User: How does a nanobody grip a site where greasy side chains lie among polar and charged ones? The target is an EthD domain-containing protein from Sordariomycetes.

Target sequence: MTYSVLIFTYRKPGTTPEQFRAHYESSHVPLIKEIVGKHFPLSHTRRYIHRTVGKAEGTERNAKSPASVLMGTQADFEYDALAELTFPDVGAFQTFFSIAQQPKNAARIAADEEKFLDRSKTSAVIVGETLVATK

Starting nanobody: QVQLQESGGGLVQPGGSLRLSCAASGFTFSDYSMSWVRQAPGEGREWVSSILPGSDLTYYADSVKGRFTIARDNVKNTLYLLMDSLKSDDTAVYYCARSDFLRGYDSWGQGTQVTVSS

The two are predicted to dock like this:
């Protein structure tokens, strides 16, 4: 049984959605991979909220970068990305976590996050069960 | 202002036990992950254990699994480390730290010395 976590991230104030995506892809994910090596998750999936240039009500942070909302409000989609990290089991996640929590490694990760994230808004949660229906 | 104050260190024989405490103030304690990090003489800091907010999920370094127990009291704003079956390799200054999942450490206590000596 796989073990997954979700991470909701918000771009650093004063940056654009493209700057956020570029840094996440070109710098942050490679840094995590460098730090944890073979203990990198089976997959690290980033899903970026589709945003346009325009004006939006109901959100201060995204007033000029509205989400393409199908249902709900702009306030429901203030995060810029949803990442899912999937591990073979809880033991693999614990090993990954233990490496990331070493103070030298944690400092490197935090320093990189400061370049592109609103770290006050980041949240993460454990996934209970992943079930897939296909065609 | 975030304040973290460790206590409970001391000299103990191999195989002995200690309980460390960390009094926290200046923030909403229950909202944050808390960690113990140790530093042996001449070494860098080494992560020991973390306890996450809410569900009291706990994680341990391989070197302490089965011997150490991390706990928190969100009413008293106190973090604990129960240390059993102590070894000479556990000799270090133990720091209480406020952390967040994968985001590093933003506040540290002054540390408490644990010495395991026969």
């Amino acid at each position: 049984m796989t073990y997954s976590v979700l991470i909701f991230t918000y771009r650093k104030p004063g940056t654009t959605p493209e700057q956020f995506r570029a840094h996440y892809e070109s710098s942050h994910v490679p840094l995590i991979k460098e730090i944890v090596g073979k203990h990198f998750p089976l997959s690290h999936t980033r899903r970026y909220i589709h945003r346009t240039v325009g004006k939006a009500e109901g959100t201060e942070r995204n007033a000029k970068s509205p989400a393409s909302v199908l249902m709900g409000t702009q306030a429901d989609f203030e995060y810029d990305a949803l990442a899912e990290l999937t591990f073979p089991d809880v033991g693999a996640f614990q090993t990954f976590f233990s490496i990331a929590q070493q103070p030298k490694n944690a400092a490197r990760i935090a320093a990189d996050e400061e370049k592109f994230l609103d770290r006050s808004k980041t949240s993460a949660v454990i996934v209970g069960e992943t079930l897939v229906a296909t065609k | 202002q975030v304040q973290l104050q460790e206590s409970g260190g001391g000299l103990v024989q191999p195989g002995g036990s200690l309980r460390l405490s960390c009094a926290a103030s200046g923030f909403t304690f229950s909202d944050y992950s808390m960690s113990w990090v140790r530093q042996a003489p001449g070494e860098g800091r080494e992560w020991v254990s973390s306890i996450l907010p809410g569900s009291d999920l706990t994680y341990y370094a391989d070197s302490v699994k089965g011997r150490f127990t991390i706990a928190r009291d969100n009413v008293k704003n106190t973090l604990y480390l129960l240390m059993d079956s102590l070894k000479s390799d556990d000799t270090a200054v133990y720091y209480c730290a406020r952390s967040d999942f994968l985001r590093g450490y933003d506040s540290w206590g002054q540390g408490t010395q644990v010495t395991v000596s026969s």

Expert: It has to cover nonpolar residues, such as the target's Phe93 and Phe97, while leaving polar ones, such as its Gln101 and Arg119, with partners or access to water. All structures and binding effects here come from prediction, and none is an experimental result. Numbering is sequential along each chain, with no antibody scheme.

User: What happens on mutating tyrosine 59 to serine, in the binder's CDR2 loop?

Expert: Computed binding goes down. Tyr59 lies against the target's Phe93, Gln94 and Phe97, whereas serine only grazes that helix. Binder Thr58 gains a backbone hydrogen bond to target Gln94, but other contacts disappear, and the missing ring probably leaves too much surface uncovered.

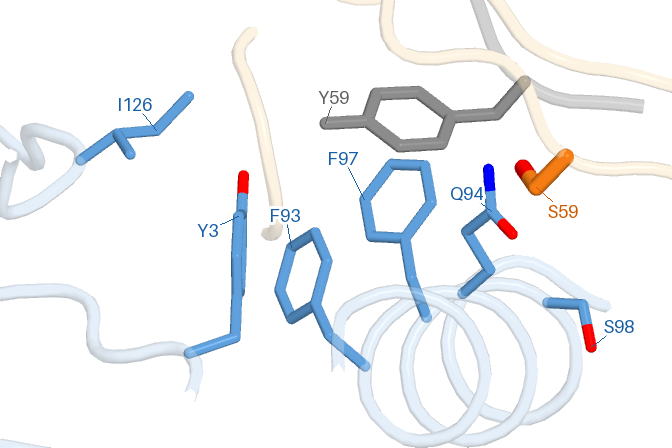
Tyrosine 59 to serine, with the old side chain gray, the new one orange, and target residues including Phe93, Gln94 and Phe97 blue. Only one of the repeated predictions is pictured each time, with dashes for its possible hydrogen bonds; a bond that most other predictions lack is treated as absent in the text.

User: And phenylalanine 101 to leucine, in CDR3?

Expert: It ranks far lower. Binder Phe101 sits among the target's Ile7, Phe93, Phe97 and Ala124. Leucine may be too small to fill that space, though the variant has no reliable pose to check this against.

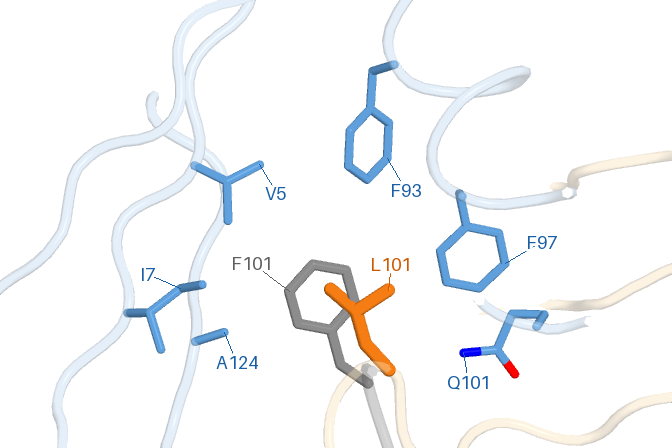
Phenylalanine 101 to leucine, with target Ile7, Phe93, Phe97 and Ala124.

User: How does arginine 103 to tyrosine fare, in the same loop?

Expert: The mutation is expected to hurt. Like arginine, tyrosine rests against the target's Glu113, Arg119 and Thr122. It removes a positive charge near Arg119 and trades a hydrogen bond to that residue's backbone for one to Thr122. Binder Ser50 also loses its bond to target Gln101, but no single change clearly explains the drop.

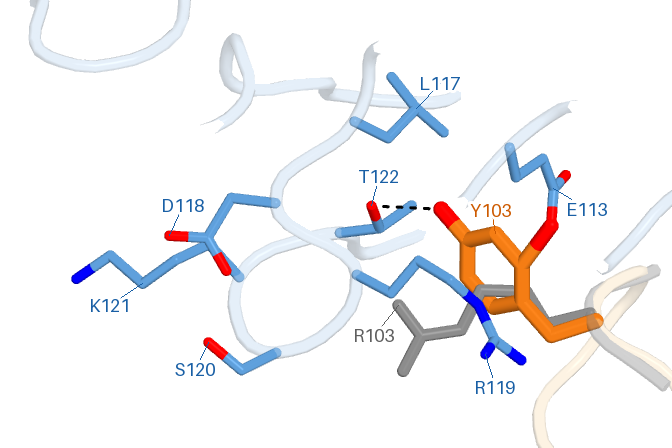
Arginine 103 to tyrosine, beside target Glu113, Arg119 and Thr122.

User: What about arginine 103 to lysine?

Expert: That is predicted to be tolerated, with no real gain, so the starting design remains the parent sequence, the one each round builds on. Lysine keeps the charge and the neighbors but lacks arginine's hydrogen bond to the backbone of target Arg119, suggesting that this bond is worth little.

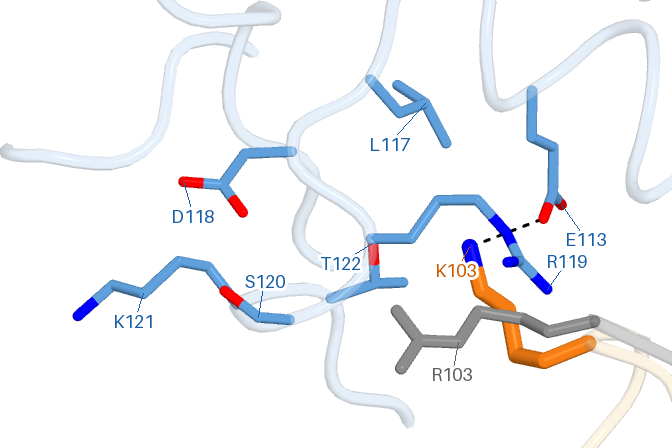
Arginine 103 to lysine, beside target Glu113, Arg119 and Thr122.

User: Back in CDR2, what does tyrosine 59 to leucine do?

Expert: Computed binding holds about level, and Tyr59 stays. Leucine still covers the target's Gln94 and Phe97, while binder Leu57 takes over the contact with target Phe93. Set beside serine, this suggests that position 59 needs nonpolar bulk more than an aromatic ring or a hydroxyl.

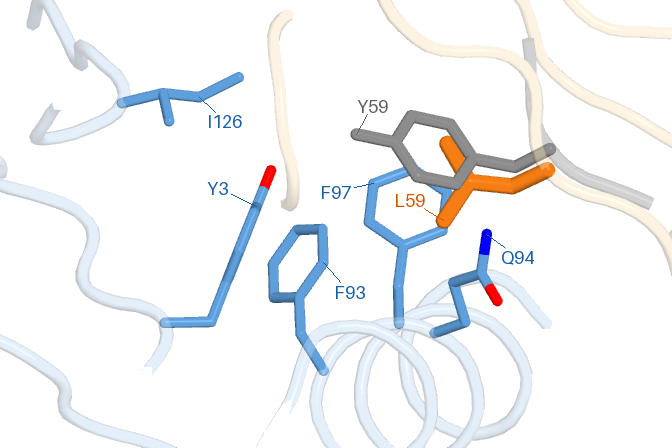
Tyrosine 59 to leucine, with target Phe93, Gln94 and Phe97.

User: And arginine 103 to phenylalanine?

Expert: It ranks higher and becomes the parent sequence. The side chain leaves the surroundings of target Arg119 and lightly brushes the target's Gln101, Ala106 and Ile109. Relief of charge repulsion cannot be the whole story, since tyrosine is also neutral. Perhaps a ring without a hydroxyl moves more readily toward nonpolar surface, although such faint contacts leave the gain largely unexplained.

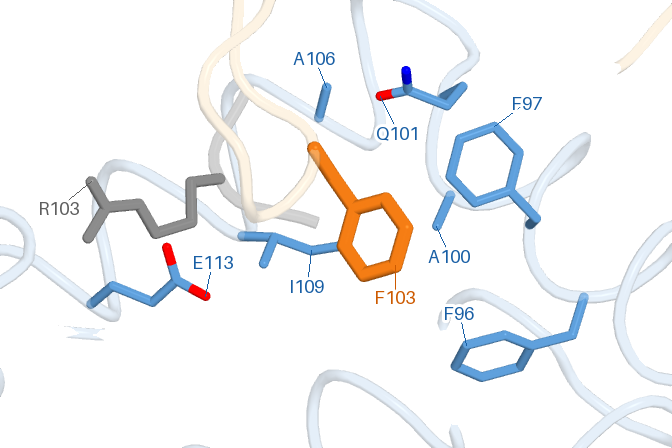
Arginine 103 to phenylalanine, with target Phe96, Gln101, Ala106 and Ile109.

User: Next door, what comes of leucine 102 to arginine?

Expert: It is predicted to be severely damaging. In this parent sequence, Leu102 only skims the target's Ile7, Ile109 and Glu113. A long, charged side chain may be hard to accommodate there, but the variant cannot be placed with confidence, so that is conjecture.

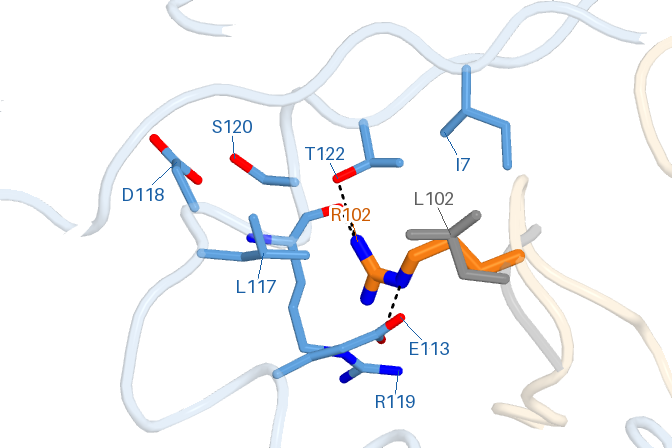
Leucine 102 to arginine, with target Ile7, Glu113 and Arg119.

User: How about leucine 52 to methionine, in CDR2?

Expert: Computed binding goes up, and Met52 is carried forward. Leucine scarcely reaches target Phe97, whereas methionine settles against it. Its flexible, unbranched chain probably fits the ring better, enough to outweigh a lost contact between binder Val37 and target Pro103.

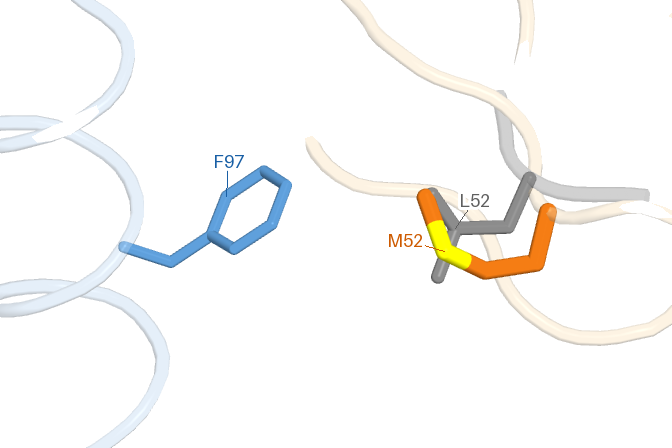
Leucine 52 to methionine, beside target Phe97.

User: Does serine 55 to proline, in that loop, change anything?

Expert: It ranks about the same and is not kept. Neither residue has a lasting contact with the target, and the loop seems to accept proline's stiffness. Binder Tyr105 gains packing against target Gln101, to no evident benefit.

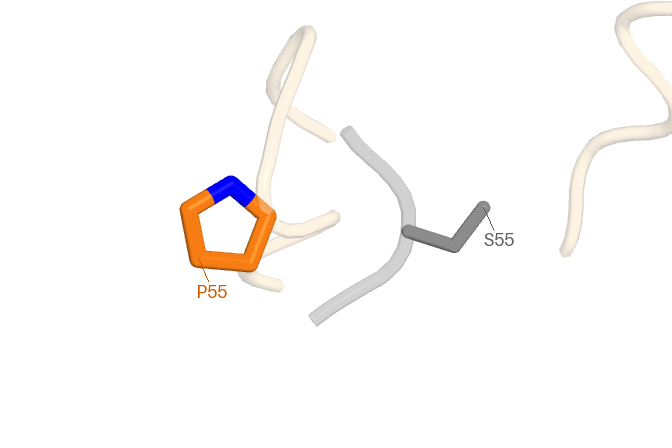
Serine 55 to proline, with the old binder laid onto the new pose and no target residue near enough to draw.

User: What is the effect of serine 99 to valine, in CDR3?

Expert: Computed binding goes down sharply. Serine just grazes target Gln101, valine makes no consistent contact, and binder Val37 regains target Pro103. These changes do not explain so large a loss. A branched side chain might disturb the shape of CDR3.

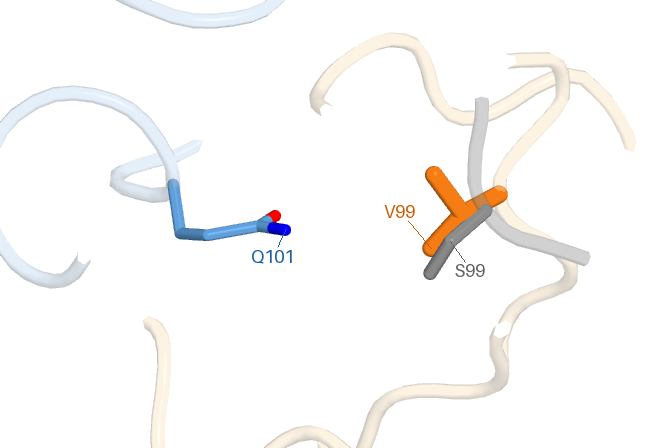
Serine 99 to valine, near target Gln101.

User: And tyrosine 105 to alanine, further along CDR3?

Expert: This is expected to hurt badly. Tyr105 hydrogen-bonds to both the backbone and side chain of target Gln101 and leans on the target's Pro103 and Ala106. Alanine does none of this, and the binder's framework Trp47 also loses its hold on target Gln102. The tyrosine appears to anchor this edge of the interface.

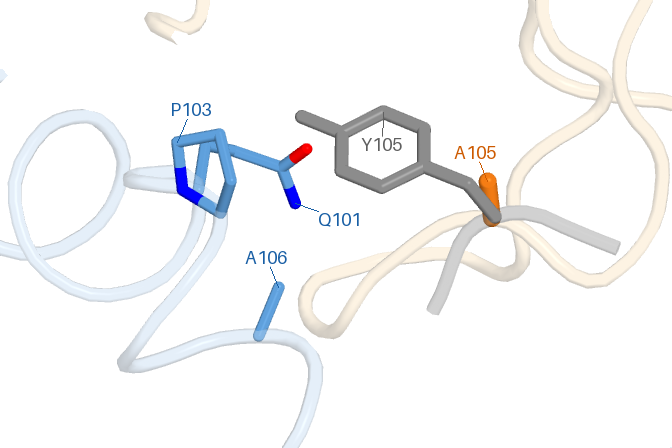
Tyrosine 105 to alanine, with target Gln101, Pro103 and Ala106.

User: What does leucine 102 to arginine do now that Met52 is present?

Expert: It ranks lower than the parent sequence. Where leucine merely brushes target Ile7, arginine lies against the target's Glu113 and Thr122 and forms a salt bridge with Glu113. The ion pair may not repay the cost of stripping water from the charges. Leu102 stays.

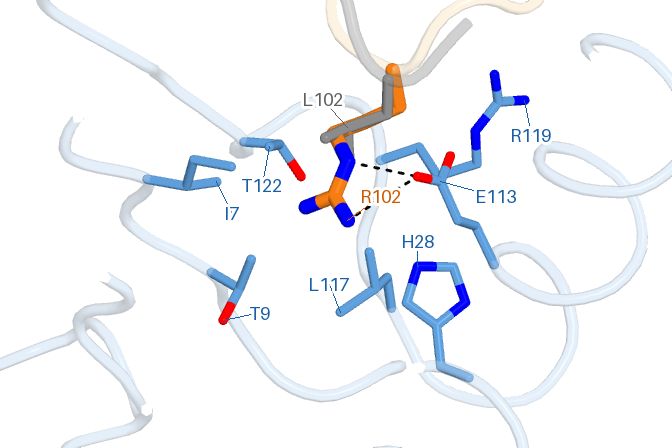
Leucine 102 to arginine, with target Ile7, Glu113 and Thr122.

User: What about methionine 52 to valine together with phenylalanine 101 to tyrosine?

Expert: The pair is predicted to be very damaging. The shorter valine loses target Phe97, the ring at binder position 101 shifts from target Ala124 to Arg119, and binder Leu57 comes away from target Ile126. Reduced nonpolar contact is a plausible cause, but the blame cannot be divided between the mutations.

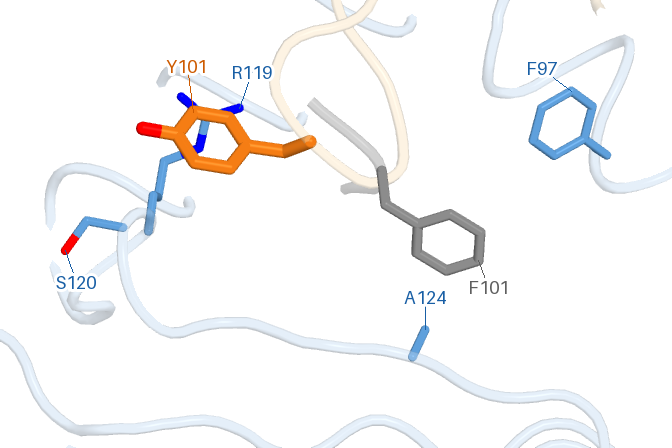
Phenylalanine 101 to tyrosine, with target Phe97, Arg119 and Ala124.

User: How does tyrosine 105 to asparagine fare?

Expert: It ranks far lower. Asparagine can form hydrogen bonds, yet here it hardly reaches target Gln101 and gives up the packing on target Pro103 and Ala106. Binder Phe103 also loses contact with Gln101. As with alanine, tyrosine's length and broad ring seem to be missed.

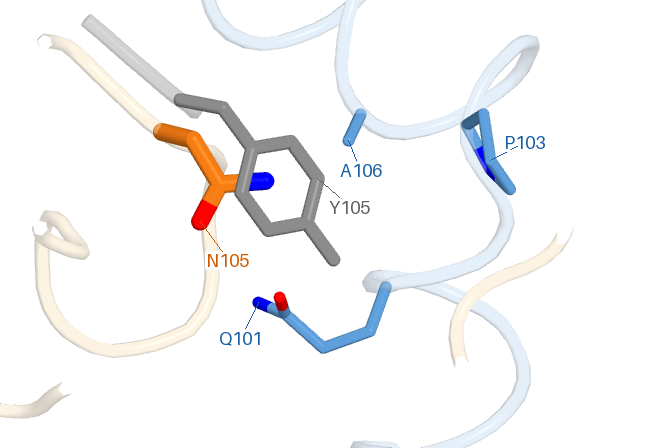
Tyrosine 105 to asparagine, with target Gln101, Pro103 and Ala106.

User: And glycine 104 to serine with tyrosine 105 to tryptophan?

Expert: Computed binding goes far down, and no trustworthy pose emerges. In the parent sequence, Gly104 skims the target's Ala106, Ala110 and Arg119, while Tyr105 bonds to target Gln101. Serine could crowd the loop, or tryptophan, larger and without the hydroxyl, could fit poorly. This round cannot separate the two.

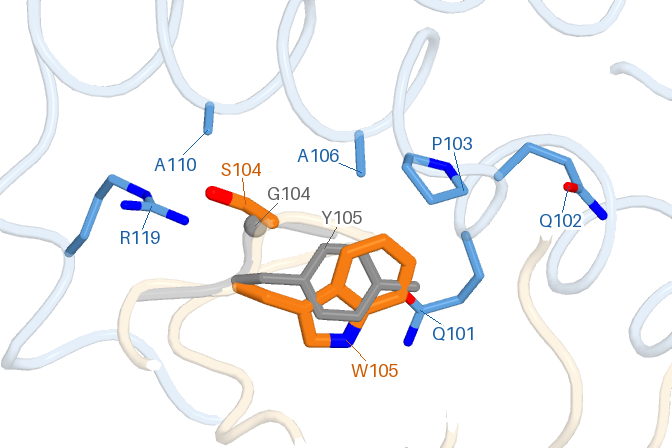
Glycine 104 to serine and tyrosine 105 to tryptophan, laid onto the earlier design's pose, with target Gln101, Pro103 and Ala106.

User: What follows from glycine 54 to serine in CDR2, plus aspartate 100 to proline in CDR3?

Expert: Together they are predicted to be advantageous, and both enter the parent sequence. Position 54 has no steady target contact before or after, and proline gives up Asp100's salt bridge with target Arg119. Binder Phe101 now rests on that arginine, binder Tyr105 exchanges one hydrogen bond to target Gln101 for packing, and binder Phe103 leaves the target's Gln101 and Ile109. Proline may stiffen CDR3 in a useful shape, but the contacts give no clear explanation and neither mutation is tested alone.

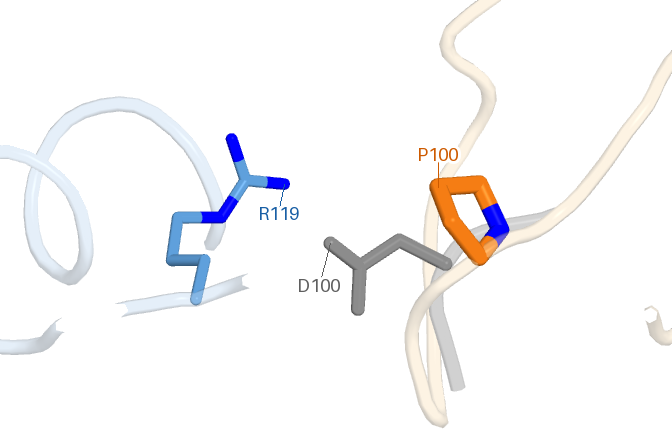
Aspartate 100 to proline, near target Arg119.

User: How about leucine 57 to lysine, in CDR2?

Expert: The variant ranks lower. Both side chains touch target Ile126, so the difference probably lies in their chemistry: lysine brings a charge toward a nonpolar residue that cannot compensate it.

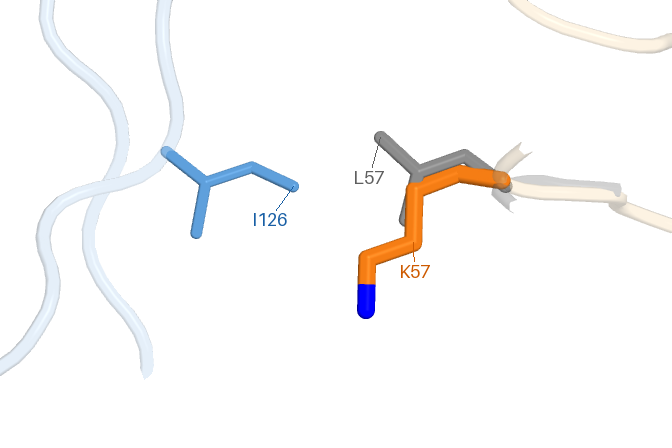
Leucine 57 to lysine, beside target Ile126.

User: And serine 50 to phenylalanine in CDR2, with phenylalanine 103 to isoleucine?

Expert: This combination is expected to hurt greatly. Binder Phe103 by now lies against the target's Phe96, Phe97 and Ala100, whereas isoleucine sits by its Arg119 and Thr122. Position 50 touches target Phe97 either way. Binder Phe101 moves from Arg119 to the target's Phe93, Phe97 and Ala124, while binder Met52 and Leu57 lose their partners. Either mutation could drive this rearrangement, and neither is kept.

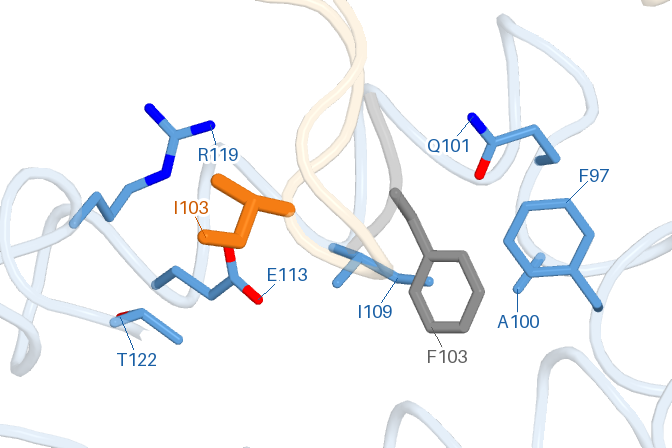
Phenylalanine 103 to isoleucine, with target Phe97, Ala100, Arg119 and Thr122.

User: Which design comes out best overall?

Expert: The one combining leucine 52 to methionine, glycine 54 to serine, aspartate 100 to proline and arginine 103 to phenylalanine. It ranks far higher than the start, and its interface is predicted with confidence.

Final sequence: QVQLQESGGGLVQPGGSLRLSCAASGFTFSDYSMSWVRQAPGEGREWVSSIMPSSDLTYYADSVKGRFTIARDNVKNTLYLLMDSLKSDDTAVYYCARSPFLFGYDSWGQGTQVTVSS

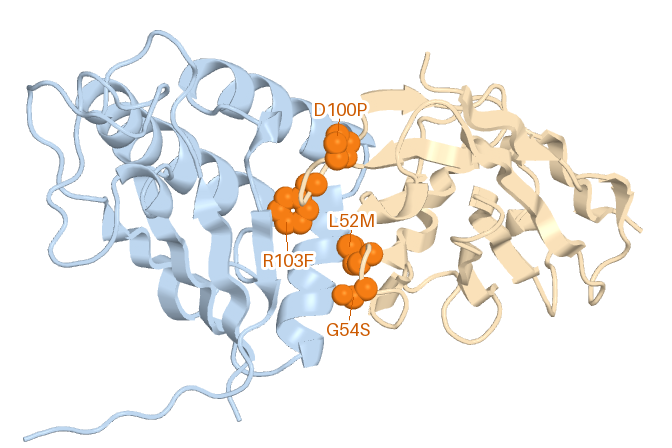
The whole final complex, with the target pale blue, the binder pale orange and side chains that differ from the start as orange spheres.

User: So what does this target want from a binder?

Expert: The predictions favor nonpolar cover around target Phe97. On the binder, that means flexible methionine at 52, a bulky tyrosine or leucine at 59, and phenylalanine at 103, which also reaches target Phe96 and Ala100. Binder Leu57 extends the cover to target Ile126. In the framework, Trp47 spans target Phe97 to Gln102 and Arg45 meets target Pro103, though neither is tested by mutation.

The other focus is target Gln101, which hydrogen-bonds with the binder's Ser35, Tyr105 and Gly104 backbone. Tyrosine, offering both a ring and a hydroxyl, is strongly favored at 105. The predictions also favor keeping the binder's Ser99, Phe101 and Leu102, and taking Ser54 and Pro100 as a pair.

They disfavor small side chains at binder positions 59 and 105, leucine at 101, tyrosine at 103, valine at 99, and positive charge at 57 or 102, even where it makes a salt bridge.